Client: The target is a DUF1871 family protein from Anaerococcus: MKIDNIIKEWDPYSLFPFAPKDEYNAEINQIKSFIKKEKDIDNLAKYLESIFDVDFIYDENKKNFLEIAKELV

The starting antibody Fv, numbered sequentially along each chain, is: VH: EVQLVQSGAEVKKPGSSVKVSCKASGYTLKRYIYSWVRQAPGQGLEWMGEILLIRGRAYYAQKFQGRVTITADESTSTAYMELSSLRSEDTAVYYCARLDLAEDKVYYWGQGTLVTVSS VL: NFMLTQPHSVSESPGKTVTISCTRSSGSIREEILQWYQQRPGSAPTTVIYRGSNRPSGVPDRFSGSIDSSSNSASLTISGLKTEDEADYYCQSQDSDDYYAVFGGGTKLTVL

Co-folded model of the target and the binder:
Amino acid sequence: MKIDNIIKEWDPYSLFPFAPKDEYNAEINQIKSFIKKEKDIDNLAKYLESIFDVDFIYDENKKNFLEIAKELV
Amino acid sequence: EVQLVQSGAEVKKPGSSVKVSCKASGYTLKRYIYSWVRQAPGQGLEWMGEILLIRGRAYYAQKFQGRVTITADESTSTAYMELSSLRSEDTAVYYCARLDLAEDKVYYWGQGTLVTVSS
Amino acid sequence: NFMLTQPHSVSESPGKTVTISCTRSSGSIREEILQWYQQRPGSAPTTVIYRGSNRPSGVPDRFSGSIDSSSNSASLTISGLKTEDEADYYCQSQDSDDYYAVFGGGTKLTVL
Repeated sequence: MKIDNIIKEWDPYSLFPFAPKDEYNAEINQIKSFIKKEKDIDNLAKYLESIFDVDFIYDENKKNFLEIAKELV
Repeated sequence: EVQLVQSGAEVKKPGSSVKVSCKASGYTLKRYIYSWVRQAPGQGLEWMGEILLIRGRAYYAQKFQGRVTITADESTSTAYMELSSLRSEDTAVYYCARLDLAEDKVYYWGQGTLVTVSS
Repeated sequence: NFMLTQPHSVSESPGKTVTISCTRSSGSIREEILQWYQQRPGSAPTTVIYRGSNRPSGVPDRFSGSIDSSSNSASLTISGLKTEDEADYYCQSQDSDDYYAVFGGGTKLTVL
């Protein structure tokens, strides 16, 4: 629930409100699985960079992977 | 500056299908959403669905689920809307509209395509 | 699903102010997903307000939008009315849970 809200609020691809609320569910599930095994913020930030396509993050202020990783843990 | 040019008016018989095209000027990027909206004579605007190019997924209004298909061809900068099993109630002007996810998120509209369904 | 209800028509004299309402039938009205479109006769719609109160570039500042949570409604206000403002006006919103867009029934503005 907290992870879901953080990712939806972040909205890295700037999809909302033009896409369904569950659009990031695949990425959210990947993050939940990763956090169960790994708590290091730097490793989580690198993981976020690997599962989100940076080329589609059109708002430069949303390329804040380290800040998002800090919120997630 | 973007111009959305739709295909010409069509006259169709009940039970047939129509495919309306919407060609954008310039290079098509994944950052676009194409929406389709129709307007029956003397009536208001009705949302039909959209395609999200960044995900390659189309979403449809429940009323049209099963009859409408929205696609895009990125190599030609063209979006398509196909409506099947046409009825007289489907007589309308069909609009495409495009939103740029990387910009101010304001829809720009095509000129409209009149589809007339007559017996 | 929800509905957006608008008056069928409104009229007012040049130079005056008109307000067009848009009431949501169920669920809370949300400014971040509320737009207003202008459609002149024979023309495609154009956006005059997005996200409840923002004007796209080129839209005069006499167009304004607002939300009233207590009445679950949005308003488009046009001050200093000009004859060129004579058009149909539509509000539009979305339901993010079941994803769909909804238009209001439209309001015909006559400038006398």

Consultant: All structures and binding outcomes here are computed predictions, not measurements.

Client: Take H:R55->D with H:A102->Y, where H: and L: mark the heavy and light chains and target residues have no prefix. Do these swaps damage binding?

Consultant: They do; predicted binding suffers. H:R55 in CDR-H2 forms salt bridges with E23 and E27, whereas aspartate puts a negative charge beside E23. That repulsion probably outweighs the extra contact H:Y102 makes with D59.

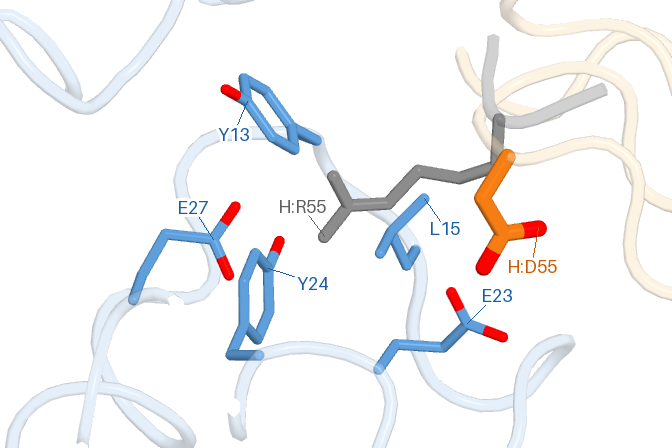
H:R55->D near E23 and E27, with the old side chain gray, the new one orange and target residues blue. Only one of the repeated predictions is pictured each time, with dashes for its possible hydrogen bonds; the text follows the consensus of the predictions, so the two can differ.

Client: In what direction, if any, would H:R57->T with L:Y99->F move binding?

Consultant: It stays put in the prediction. H:T57 gives up a salt bridge to E23. In CDR-L3, L:F99 loses the hydrogen bond to the F18 backbone but still lies against F18, A19 and P20. Neither polar link seems essential here.

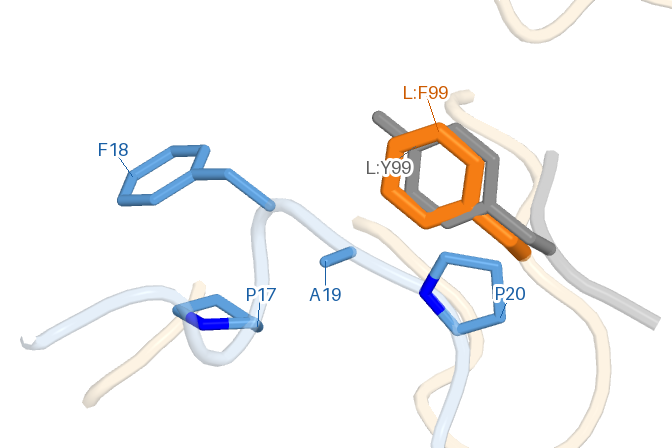
L:Y99->F beside F18, A19 and P20.

Client: Does H:I33->L with L:Q94->D favor or disfavor binding?

Consultant: Neither, as modelled. Leucine preserves the hydrophobic contact between CDR-H1 and F18. L:D94 loses glutamine's hydrogen bond to the P17 backbone, though new contacts nearby, including H:L101 with F18, may compensate.

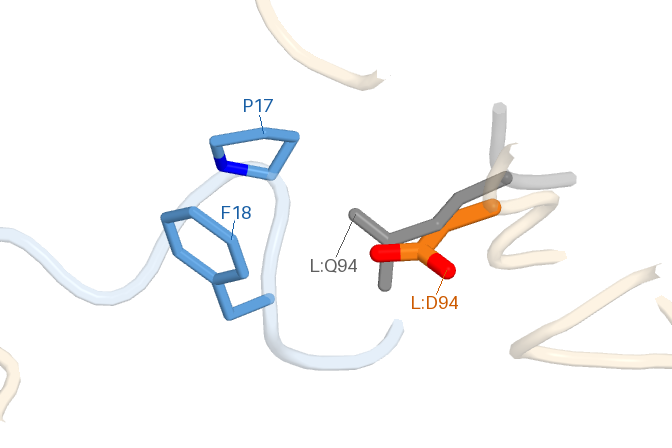
L:Q94->D beside P17 and F18.

Client: How does H:R55->M with L:S96->T compare with the parent sequence, the best so far?

Consultant: It is predicted to underperform. Methionine touches Y13, L15 and E23 but cannot replace arginine's salt bridges. L:T96 keeps the backbone hydrogen bond to K21 while losing its close fit there. Either swap could be responsible.

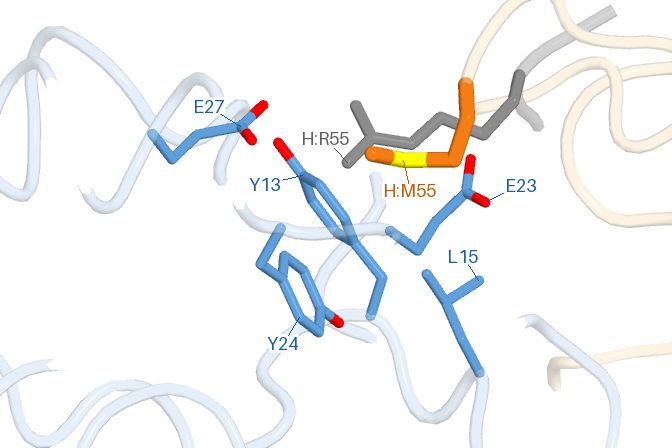
H:R55->M among Y13, L15, E23 and E27.

Client: Is L:S96->G with L:D97->R a gain, a loss or neutral?

Consultant: Neutral, by prediction. Both the backbone hydrogen bond and the salt bridge to K21 disappear, suggesting that these CDR-L3 links to the lysine contribute little.

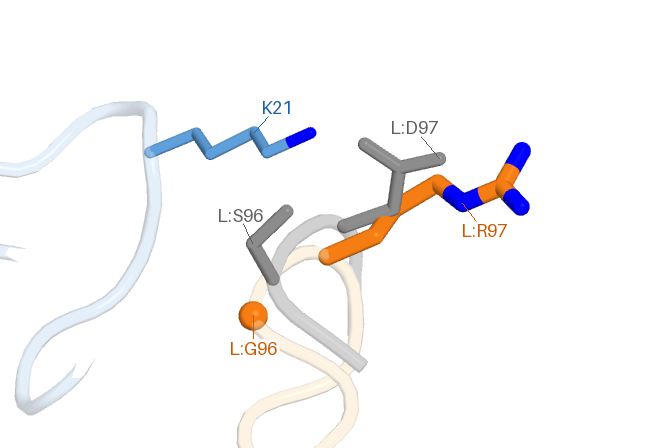
L:S96->G and L:D97->R beside K21.

Client: Does H:R31->I with H:A102->G harm binding?

Consultant: It doesn't; computed binding is stable. H:I31 trades arginine's Y58 contacts for Y13, L15 and F56, while H:G102 only grazes Y58. The new hydrophobic contacts may offset the looser hold on that tyrosine.

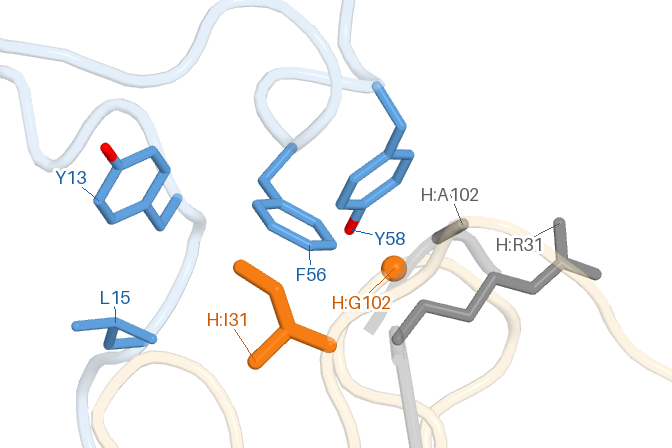
H:R31->I and H:A102->G with Y13, L15, F56 and Y58.

Client: Which way would L:S96->N with L:Y99->D move binding?

Consultant: Neither way, in the model. L:N96 still touches K21, without the backbone hydrogen bond, and L:D99 retains only P20, letting go of F18 and A19. The contacts don't explain why this costs so little. The start remains the parent sequence.

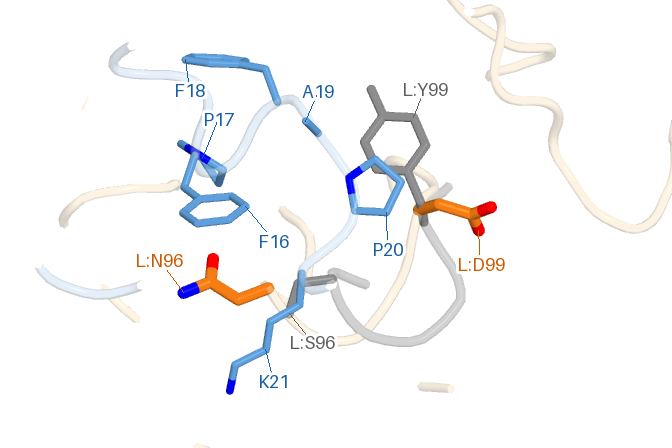
L:Y99->D and L:S96->N along the target loop from F16 to K21.

Client: Does H:L52->I with L:S96->Q help or hinder binding?

Consultant: It helps predicted binding, and both swaps enter the parent sequence. H:I52 meets A19 as leucine does. The longer L:Q96 keeps the K21 backbone bond and also reaches P17 and P20. That wider coverage is a plausible cause, although this round doesn't separate the swaps.

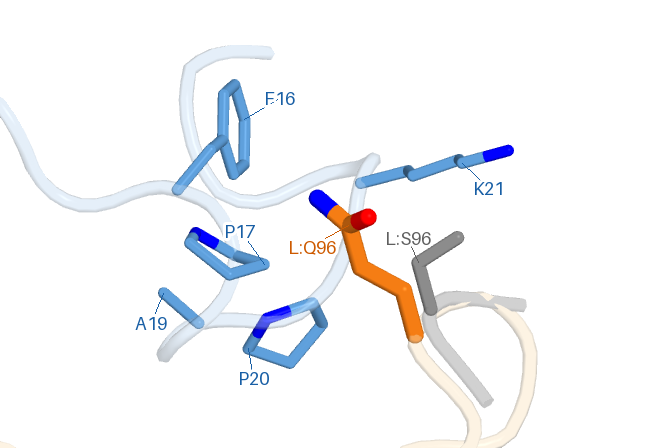
L:S96->Q beside P17, P20 and K21.

Client: How does H:R55->V with L:I33->M fare against the new parent sequence?

Consultant: It is expected to fall short. Valine still touches E23 but loses L15, the salt bridges and a hydrogen bond to the E23 backbone. L:M33 in CDR-L1 keeps the P17 contact, so the short valine is the likelier cause.

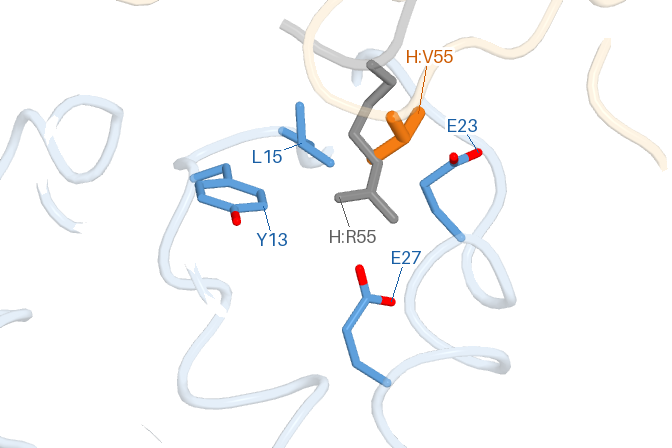
H:R55->V near L15, E23 and E27.

Client: How would you label H:R55->M with H:R57->T: gain, loss or neutral?

Consultant: A predicted gain, and both are carried forward. Methionine nestles among Y13, L15, E23 and Y24, while threonine replaces a salt bridge to E23 with a hydrogen bond. Elsewhere, H:T28 meets F56 and H:Y107 meets F18. Neither swap brings improvement in its earlier pairing, so the smaller threonine may let methionine settle in, though the parent sequence also differs now.

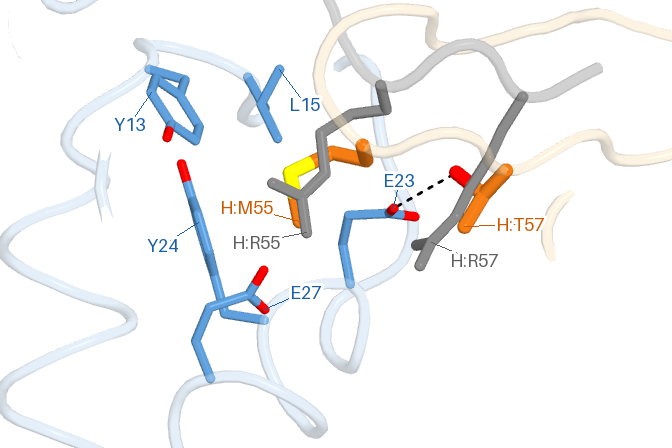
H:R55->M and H:R57->T with Y13, L15, E23 and Y24.

Client: Does H:Y107->G with L:I33->L damage binding?

Consultant: It does; predicted binding suffers badly. Glycine removes a CDR-H3 ring that rests against F18, and the contacts of H:T28 with F56 and H:L101 with Y58 also go. L:L33 still meets P17, which points toward the missing tyrosine, perhaps also as a support for its own loop.

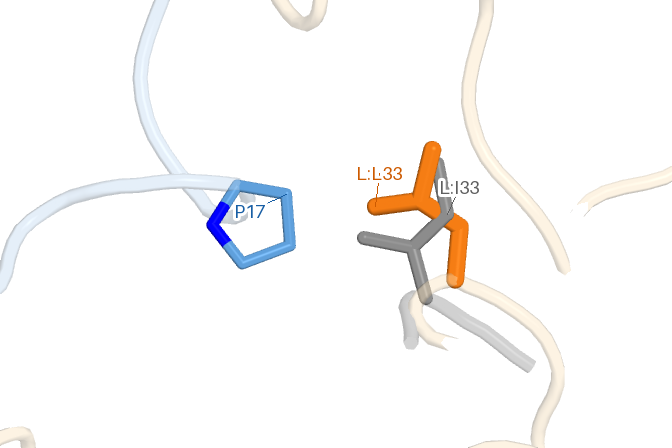
L:I33->L beside P17.

Client: In what direction, if any, does H:L53->P with L:I33->P take binding?

Consultant: Upward, as computed, and both join the parent sequence. L:P33 fits its compact ring against F18 as well as P17, and H:K105 gains a hydrogen bond to the S14 backbone. Position H:53 makes no consistent target contact before or after, so any benefit there may come from shaping CDR-H2.

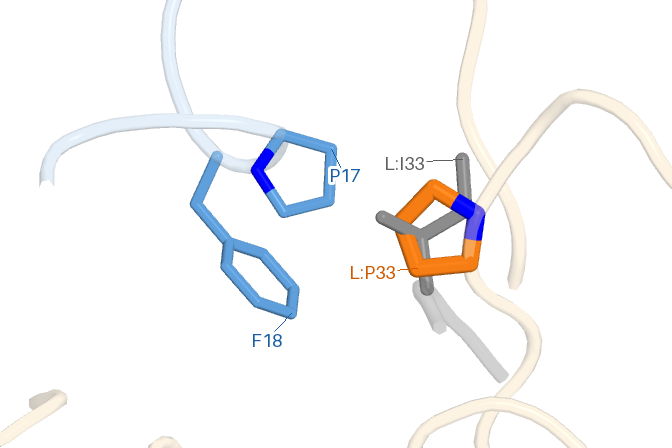
L:I33->P beside P17 and F18.

Client: Is H:I33->Y with H:M55->V favorable or unfavorable for binding?

Consultant: Strongly unfavorable, by prediction. The variant cannot be placed reliably on the target, so its contacts are unknown. Tyrosine might crowd F18 where isoleucine fits, and valine may be too short to span methionine's patch.

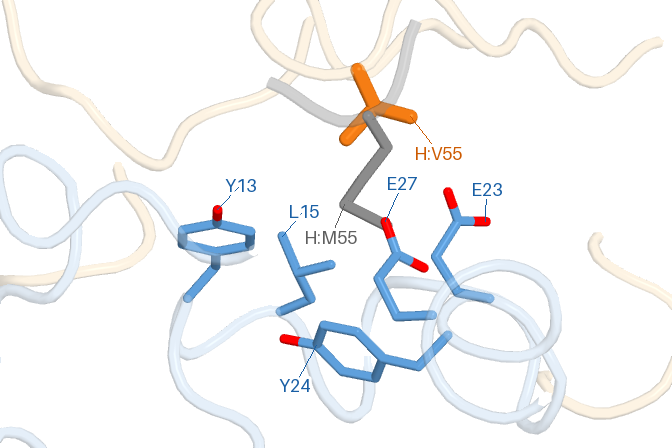
H:M55->V near Y13, L15, E23 and Y24, with the variant laid onto the parent's pose.

Client: How does H:K30->N with L:Y99->P measure up to the parent sequence?

Consultant: It is predicted to do far worse. H:N30 keeps the F56 contact, but L:P99 loses both the contact and the hydrogen bond with F18, and L:Q96 loses its links to P17 and A19. Since aspartate is tolerated at L:99 in an earlier round, losing F18 may not be the whole story; proline could also distort CDR-L3.

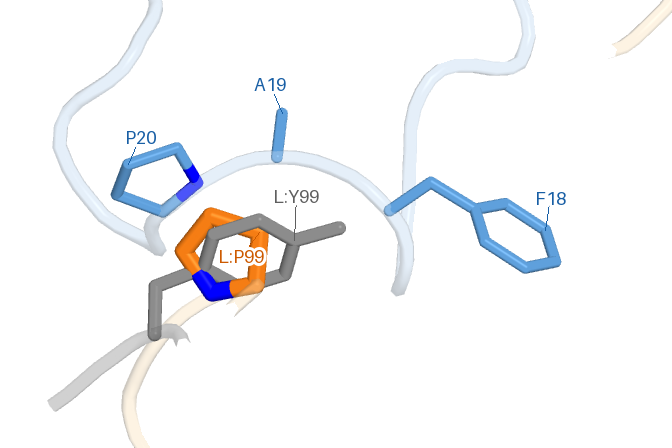
L:Y99->P near F18, A19 and P20, with the parent laid onto the variant's pose.

Client: Gain, loss or neutral for H:R31->H with L:Y99->L?

Consultant: A predicted loss. Histidine adds an F56 contact and a hydrogen bond to Y58, but leucine no longer reaches F18, and the bond from H:K105 to S14 disappears. L:Y99 may matter more in this parent sequence than at the start, though histidine could share the blame.

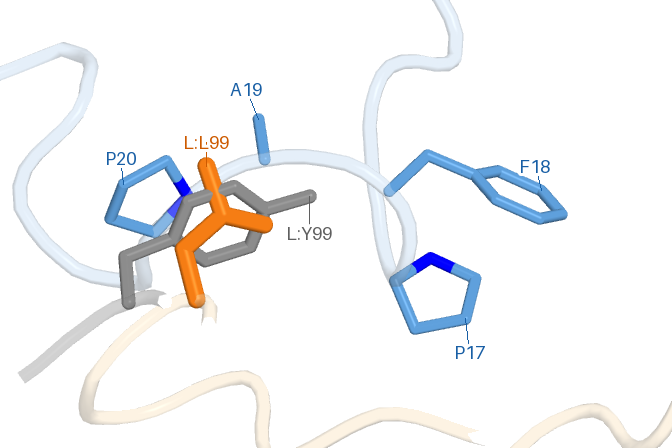
L:Y99->L beside F18, A19 and P20.

Client: Which design is best overall?

Consultant: The one combining H:L52->I, H:L53->P, H:R55->M, H:R57->T, L:I33->P and L:S96->Q. Its interface is confidently modelled, and its predicted binding is far better than the start's: VH: EVQLVQSGAEVKKPGSSVKVSCKASGYTLKRYIYSWVRQAPGQGLEWMGEIIPIMGTAYYAQKFQGRVTITADESTSTAYMELSSLRSEDTAVYYCARLDLAEDKVYYWGQGTLVTVSS VL: NFMLTQPHSVSESPGKTVTISCTRSSGSIREEPLQWYQQRPGSAPTTVIYRGSNRPSGVPDRFSGSIDSSSNSASLTISGLKTEDEADYYCQSQDQDDYYAVFGGGTKLTVL

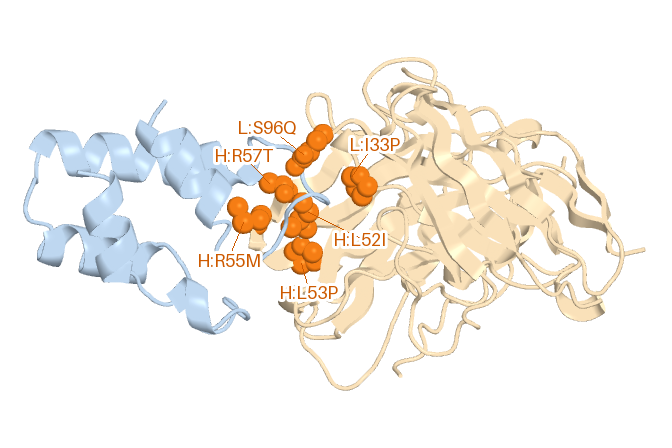
The whole complex, with the target pale blue, the binder pale orange and side chains that differ from the start as orange spheres.

Client: What does this target want from a binder?

Consultant: The predictions favor a close, largely nonpolar fit around the loop from P17 to K21. H:I33, H:L99, H:Y107, L:P33 and L:Y99 surround F18 with aliphatic and aromatic side chains, while L:Q96 stretches along the loop and hydrogen-bonds to its backbone.

At the neighboring helix, they favor a long, flexible H:M55 spanning Y13, L15 and Y24, paired with a small polar H:T57 that bonds to E23 alongside H:Y59. The K21 salt bridge and the contacts with Y58 appear more negotiable.

The swaps to avoid, each judged only within a pair, are aspartate or valine at H:55, tyrosine at H:33, glycine at H:107, and proline or leucine at L:99.